Edits to a minibinder against a DUF4288 domain-containing protein

The target was a DUF4288 domain-containing protein from Actinomycetes.

Target sequence: MNWYGVRCVFEWAASGGRSYEERITLWQASSADDAIARAEAEAETYATETGVAYLGLAQSYRLGGDGVPGAGAEVFSLLRDSTLEPDAYLDAYFDSRTERQQR

Starting binder sequence: MRYRFYFARVRVRNLETGEEFPAIGLALVPEGADYLEALRRGLTEQDDAEVEILEVLDVRVQAVEAQ

In silico complex, binder last:
């Protein structure tokens, strides 16, 4: 079991334009795929409760450090205004050779 | 216990191949601890190869309470 951070992306629609949220949650999991599965379940719940759209892309990273965070804790959120369509946004900002990605 | 979570874009070098590339690293460390070594260890574990951090391109930090 290892700790992973999983970055999920959501689309926020507003009358003034489109924004994207990059949200990172932490999971102790047996694999990157396991961490992604747990994070995506949480992402669907979050999207429903908040009224935003989960874009279906999650990227996992092995967490460095010696802390023991709580499962499913949100540790990071970034909102970015963008005119890009969802697929173009993901291509522009979700690119790393060292992460695991569902798609 | 108080922690700091780091989300960082870094330039790294794979010490086994000499290849240099950008990467994203995550670290959670107690407040006051060295986050760069934690980032390096996480990237080493993810890449299954020793890496050296050459440059921090961007870093974002959030305070975290242990749960």
């Amino acid at each position: 079991m290892n700790w992973y951070g999983v970055r999920c992306v959501f689309e926020w629609a507003a009358s003034g334009g489109r924004s994207y949220e990059e949200r990172i949650t932490l999971w102790q999991a047996s694999s990157a795929d396991d961490a992604i599965a747990r994070a995506e379940a949480e992402a669907e719940t979050y999207a429903t409760e908040t009224g935003v759209a989960y874009l279906g892309l999650a990227q996992s990273y092995r967490l460095g450090g010696d802390g023991v965070p709580g499962a499913g804790a949100e540790v990071f959120s970034l909102l970015r205004d963008s005119t890009l369509e969802p697929d173009a946004y993901l291509d522009a900002y979700f690119d790393s050779r060292t992460e695991r990605q569902q798609r | 216990m108080r922690y700091r979570f780091y989300f960082a874009r870094v330039r790294v070098r794979n010490l086994e191949t000499g290849e240099e590339f950008p990467a994203i690293g995550l670290a959670l460390v107690p407040e006051g601890a060295d986050y760069l070594e934690a980032l390096r260890r996480g990237l080493t574990e993810q890449d299954d190869a020793e890496v050296e951090i050459l440059e921090v391109l961007d870093v974002r930090v959030q305070a975290v309470e242990a749960q």

Every structure and outcome here was computed, and nothing was measured in a laboratory.

1. Phe7 to Trp, Gln46 to Leu and Arg60 to Pro were checked together in silico and looked like a large downgrade. The variant could not be placed reliably on the target. In the starting binder, Phe7 had rested against the target's Arg7 and Ile24, and Arg60 against its Phe76. Gln46 had hydrogen-bonded to the backbone of target Arg62, which a leucine side chain cannot do. Proline may also have disrupted the binder's third strand. The starting design remained the running best.

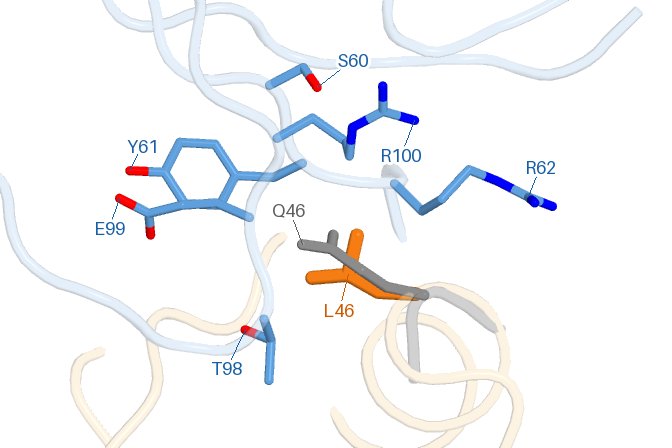
Gln46 to Leu, overlaid on the earlier pose near target Tyr61 and Arg62, with the old side chain gray, the new one orange and target residues blue. The close-ups each come from a single predicted structure, whose polar contacts are dashed; the text goes by what most predictions agree on, which may be fewer bonds.

2. With Phe5 to Tyr, Glu19 to Pro and Pro30 to Gln, predicted affinity fell sharply, and no dependable pose emerged. Phe5, on the binder's first strand, had sat among the target's Ile24, Leu63, Val75 and Phe76, where an added hydroxyl might lack a polar partner. Glu19 had made no steady contact, though proline could have distorted its strand, and Pro30 had only grazed target Asp66. The edits were dropped.

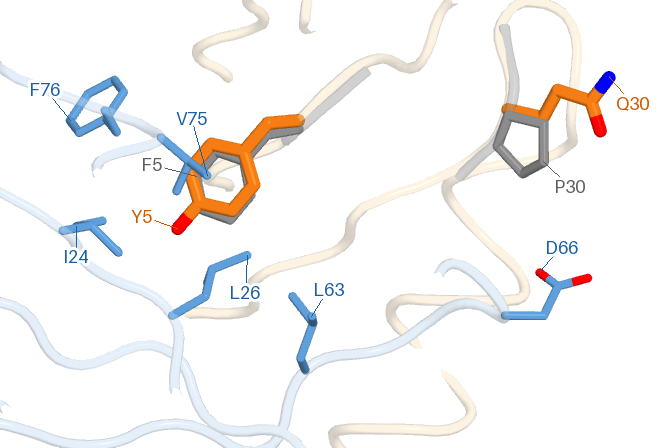
Phe5 to Tyr and Pro30 to Gln, overlaid on the earlier pose near target Ile24, Leu63, Asp66, Val75 and Phe76.

3. Scoring Glu19 to Ala with Gly42 to Arg suggested much poorer binding, and neither edit was kept. The complex became uncertain. Gly42, in the binder's helix, had lain just within reach of target Arg62 and Gly64. Arginine there may have been too bulky and put two positive charges together, although the edit at position 19 could not be excluded as a cause.

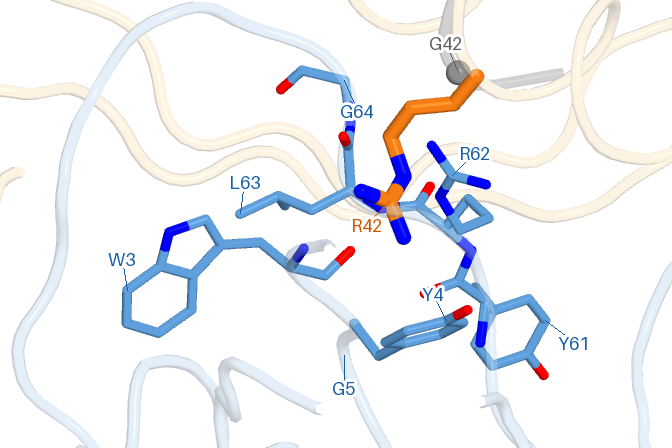
Gly42 to Arg, overlaid on the earlier pose near target Arg62, Leu63 and Gly64.

4. Phe5 to Leu, Ala27 to Leu and Pro30 to Leu merited a look because they severely impaired predicted binding. No trustworthy pose remained. Ala27 lay on the binder's second strand between Leu26 and Leu28, both of which made backbone hydrogen bonds to target Gly64. A larger side chain might have disturbed that close pairing, but the smaller residue at 5 and the loss of Pro30 were also possible causes. The running best was unchanged.

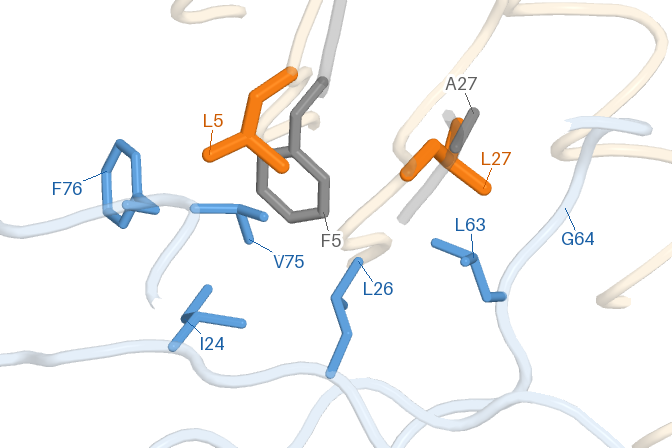
Phe5 to Leu and Ala27 to Leu, overlaid on the earlier pose near target Leu63, Gly64, Val75 and Phe76.

5. The computed effect of Glu19 to Met and Ala38 to Leu, judged against the running best, was a large reduction in binding. The variant found no convincing position and was discarded. Ala38, in the helix, had brushed target Gly64 and Gly65, so leucine may have crowded that loop. Every variant that replaced Glu19 had now fared badly, always alongside other edits, and the contacts offered no reason for that residue to matter.

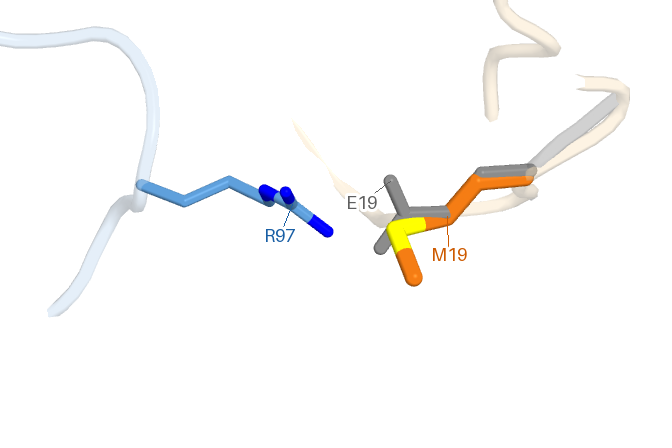
Glu19 to Met, overlaid on the earlier pose near target Arg97.

6. Checked in silico, Phe5 to Leu, Pro22 to Tyr and Ile24 to His looked like an upgrade, and the variant became the running best. On the binder's second strand, His24 kept the isoleucine's contact with target Tyr61 and added hydrogen bonds to target Asp95 and, through the backbone, Glu99. Histidine can both lie against a ring and donate a hydrogen bond, which plausibly suited this meeting of aromatic and acidic residues. Tyr22 touched the target only lightly, while Leu5 retained target Val75 and Phe76 but lost Ile24 and Leu63. Elsewhere, binder Arg9 gained a salt bridge to Asp95, Phe7 reached Tyr61, and Leu26 traded target Gly5, Ile24 and Tyr61 for Leu63. No edit could be credited alone, but Leu5 was evidently tolerable here, which shifted suspicion in variant 4 toward positions 27 and 30.

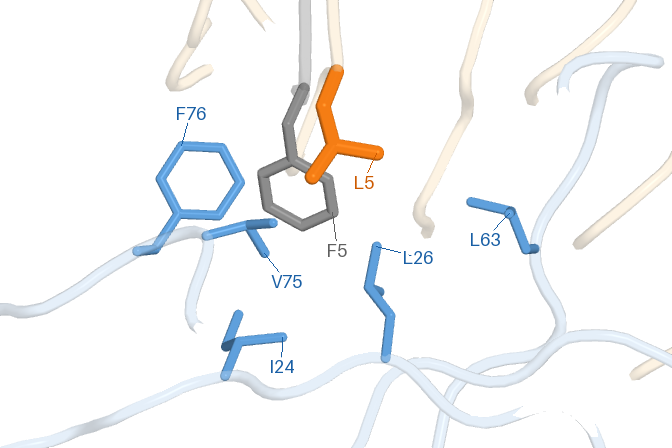
Phe5 to Leu, shown with target Ile24, Leu26, Leu63, Val75 and Phe76.

7. With Tyr3 to Glu and Leu5 to Trp, expected affinity dropped steeply, so both were left behind. The pose was no longer reliable. Binder Tyr3 had covered target Gly67, and glutamate replaced that flat ring with a charge close to target Asp66. Tryptophan may have been too large for the space beside target Val75 and Phe76, which had accommodated both phenylalanine and leucine.

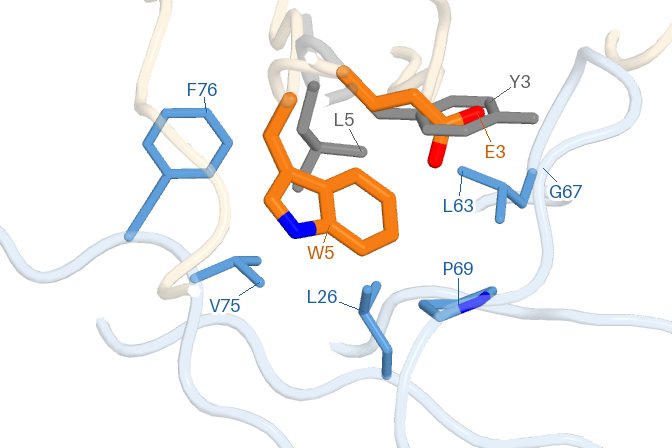
Leu5 to Trp and Tyr3 to Glu, overlaid on the earlier pose near target Gly67, Val75 and Phe76.

8. Scoring Phe7 to Trp, Ala23 to Ile and Leu26 to Ile pointed to far weaker binding. No credible complex formed, and the running best stood. Binder Phe7 had been surrounded by target Arg7, Ile24, Tyr61 and Phe76, and a second poor result with tryptophan hinted at limited room. Isoleucine branches closer to the backbone than leucine, so at 26 it may have fitted badly by target Leu63 and Gly64. It also added bulk where Ala23 had skimmed target Thr98 and Glu99.

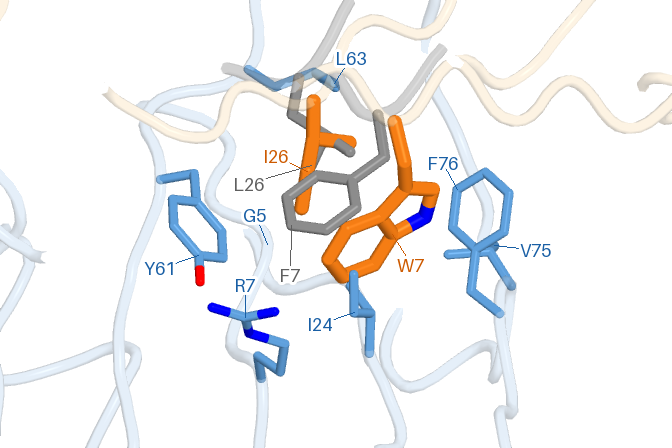
Leu26 to Ile and Phe7 to Trp, overlaid on the earlier pose near target Arg7, Ile24, Tyr61 and Leu63.

9. Asp47 to His and Arg60 to Gln merited a look because they improved predicted binding, and both passed into the new running best. Neither residue gained a contact. Gln60 lay against target Phe76 as arginine had, and His47, in the helix, touched target Thr98 less than aspartate had. The gains came elsewhere in the binder: Tyr22 made a backbone hydrogen bond to Thr98, His24 added a hydrogen bond to Glu99, and Leu26 regained target Ile24, while Phe7 lost Phe76. Removing a positive charge near target Arg7 may have helped, but the two edits were not separated.

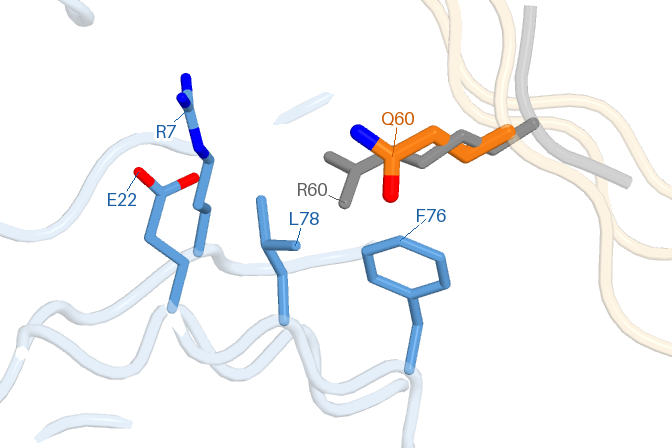
Arg60 to Gln, shown with target Arg7, Glu22, Phe76 and Leu78.

10. Against the running best, the modelled effect of Leu5 to Arg and Gln62 to Leu was a large loss of binding. The binder's placement became doubtful, and the pair was rejected. Leu5 by now only skimmed target Leu26 and Leu63, but those nonpolar surroundings probably made a charge costly. Gln62, on the third strand, had lain against target Phe76 and hydrogen-bonded to the backbone of Val75, a bond that leucine's side chain could not supply.

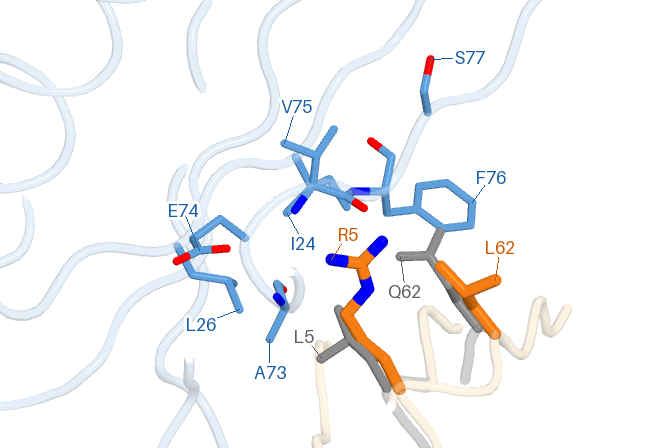
Gln62 to Leu and Leu5 to Arg, overlaid on the earlier pose near target Leu26, Val75 and Phe76.

11. Phe21 to Ile, Gly42 to Arg and Gln67 to Met were checked in silico and came out as a major downgrade, with no settled pose. Binder Phe21 had leaned on target Thr98, and isoleucine offered less surface. Gln67 had bonded to target Val68 backbone to backbone, which methionine could in principle also do. Arg42 was shared with variant 3, strengthening the suspicion that it clashed near target Arg62. Nothing was carried forward.

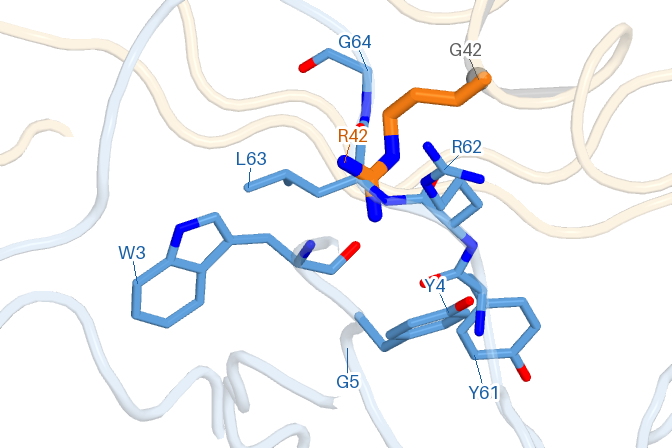
Gly42 to Arg, overlaid on the earlier pose beside target Tyr61, Arg62 and Gly64.

12. With Tyr22 to Val and Leu28 to Val, predicted affinity decreased, and the running best was retained. Val22 lost the backbone hydrogen bond to target Thr98. Val28 kept target Leu63 and picked up Val68, but gave up Gly67, Pro69 and the backbone bond to Gly64, suggesting that leucine's length helped seat this loop. The binder also lost Arg9's salt bridge and the contacts of Tyr3 and Phe21. New packing by its Phe7 and Leu26 apparently did not compensate.

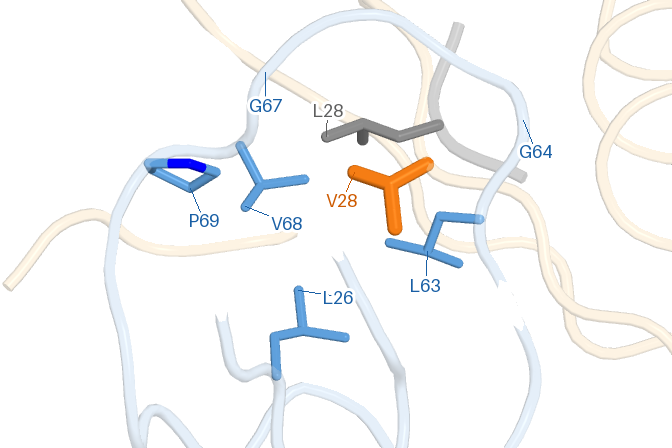
Leu28 to Val, shown with target Leu63, Gly64, Gly67, Val68 and Pro69.

13. Scoring Leu5 to Asp, Glu45 to Asp and Ala66 to Val indicated much poorer binding. The variant lacked a reliable pose and was set aside. Aspartate at 5 again brought a charge to a nonpolar patch. At 45, in the helix, it kept the negative charge but may have been too short to preserve the salt bridge to target Arg62. Ala66, in the binder's tail, had only brushed target Val68 and Gly70.

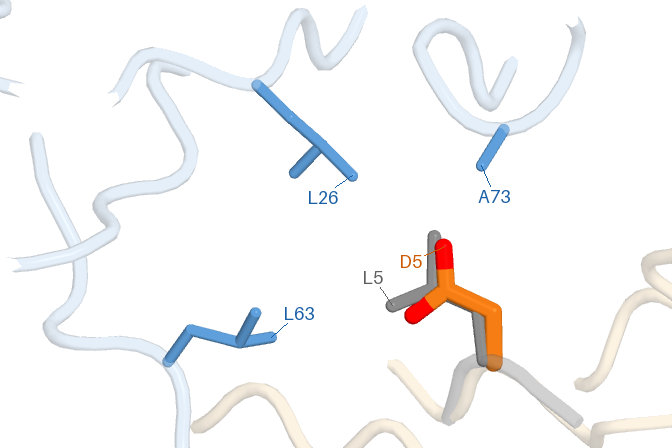
Leu5 to Asp, overlaid on the earlier pose near target Leu26, Leu63 and Ala73.

14. Phe21 to Thr, Ala23 to Leu and Ala38 to Thr merited a look because they weakened modelled binding. They shifted the pose and were not kept. Thr21 lost the ring's contact with target Thr98, Leu23 gained nothing over alanine, and Thr38 settled against target Gly64. Binder Leu26 added packing, but Tyr3 left Gly67, and the Tyr22 bond to Thr98 and a His24 bond to Glu99 disappeared. A looser hold on this target loop was a plausible cause.

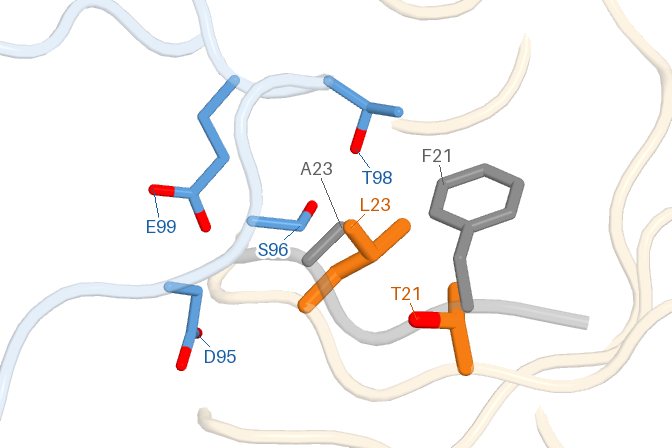
Ala23 to Leu and Phe21 to Thr, shown with target Asp95, Thr98 and Glu99.

15. The predicted effect of Tyr22 to Trp and Glu65 to Arg was roughly neutral, so the running best stayed. Trp22 preserved the backbone hydrogen bond to target Thr98, and Arg65, in the tail, preserved the one to target Gly70. Backbone bonds can survive a change of side chain, which may explain why even a charge reversal was tolerated. Added packing by binder His24, Leu26 and Ala27 brought no clear benefit.

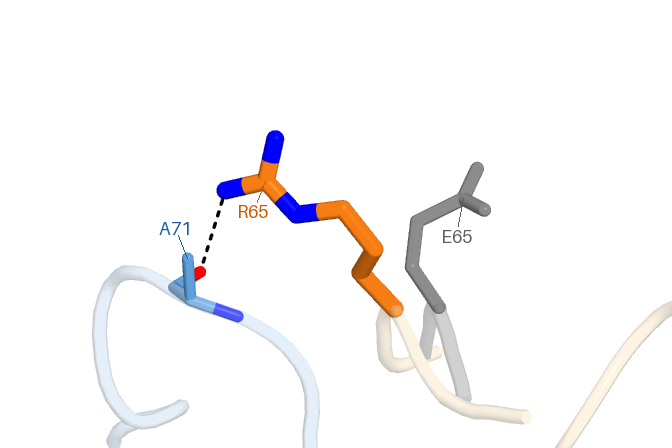
Glu65 to Arg, shown with target Ala71.

16. An in silico check of His24 to Arg, Ala27 to Phe and Val64 to Asn showed a large downgrade. The arrangement of the chains became uncertain, and the edits were dropped. Arginine might have suited the charge of target Asp95 and Glu99, but perhaps not the space the histidine ring had occupied against Tyr61. Phe27 added bulk beside target Leu63 and Gly64, and Asn64 made a nonpolar contact with target Ala73 polar.

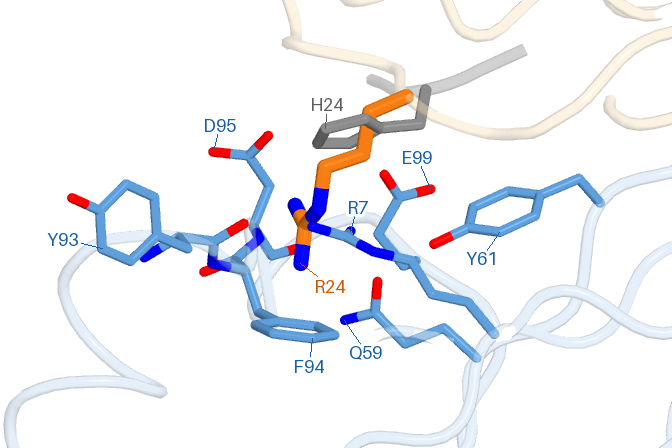
His24 to Arg, overlaid on the earlier pose near target Tyr61, Asp95 and Glu99.

17. With Ala27 to Tyr, Leu28 to Glu and Asp48 to Glu, computed affinity fell a long way, and no pose could be trusted. Glu28 put a charge where leucine had nestled against target Leu63, Gly67 and Pro69. Position 27 was enlarged once more, and lengthening binder Asp48 may have upset its salt bridge to target Arg100. The running best was unchanged.

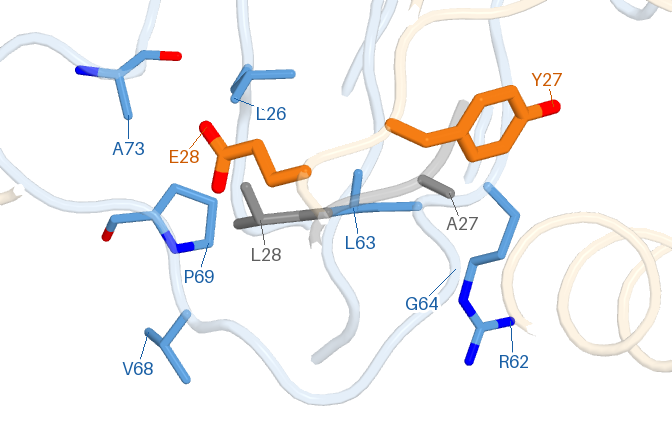
Leu28 to Glu and Ala27 to Tyr, overlaid on the earlier pose near target Leu63, Gly64 and Pro69.

18. Scoring Tyr22 to Leu, Leu26 to Tyr and Gln67 to Glu suggested far poorer binding. The variant had no dependable pose and was discarded. Binder Leu26 had fitted against target Ile24 and Leu63 while bonding to the Gly64 backbone, and tyrosine may have overfilled that site. Positions 22 and 67 had made backbone bonds, to target Thr98 and Val68, so their contacts did not readily explain the loss.

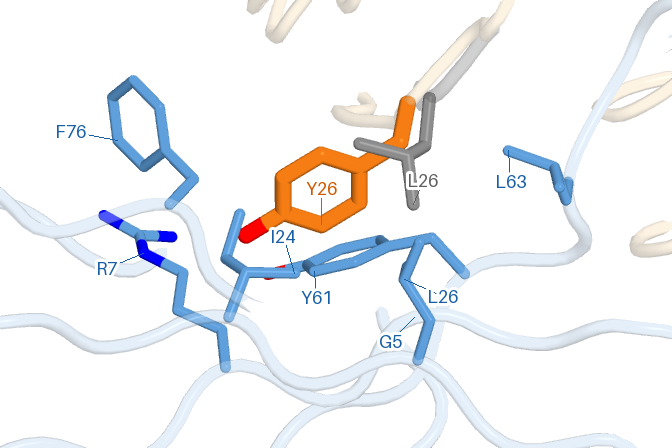
Leu26 to Tyr, overlaid on the earlier pose near target Ile24, Tyr61 and Leu63.

The best design overall was variant 9, carrying Phe5 to Leu, Pro22 to Tyr, Ile24 to His, Asp47 to His and Arg60 to Gln. It was predicted to bind far better than the start, with a confidently modelled interface.

Final binder sequence: MRYRLYFARVRVRNLETGEEFYAHGLALVPEGADYLEALRRGLTEQHDAEVEILEVLDVQVQAVEAQ

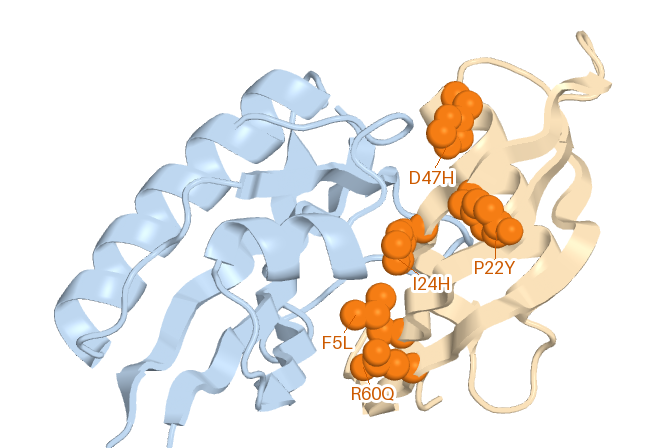
The final complex, with the target pale blue, the binder pale orange and side chains that differ from the start as orange spheres.

The predictions favored a binder whose second strand paired with target Gly64, with leucines at 26 and 28 covering target Ile24, Leu63 and Pro69. Beside them, they favored Phe7 against target Arg7, Ile24 and Tyr61, Tyr3 over Gly67, and a moderately sized nonpolar residue at 5. For the target's Asp95 to Arg100 loop, they favored binder His24, aromatic residues at 21 and 22, and salt bridges from Arg9 and Asp48. Binder Glu45 and Gln46 held target Arg62, glutamines at 60 and 62 lay against target Phe76, and the tail added backbone bonds to target Val68 and Gly70.

The predictions disfavored charge at binder positions 5 and 28, tryptophan at 5 or 7, replacement of Leu26, and added bulk at 23, 27, 38 and 42. Every variant combined edits, so these preferences remained inferences about individual positions.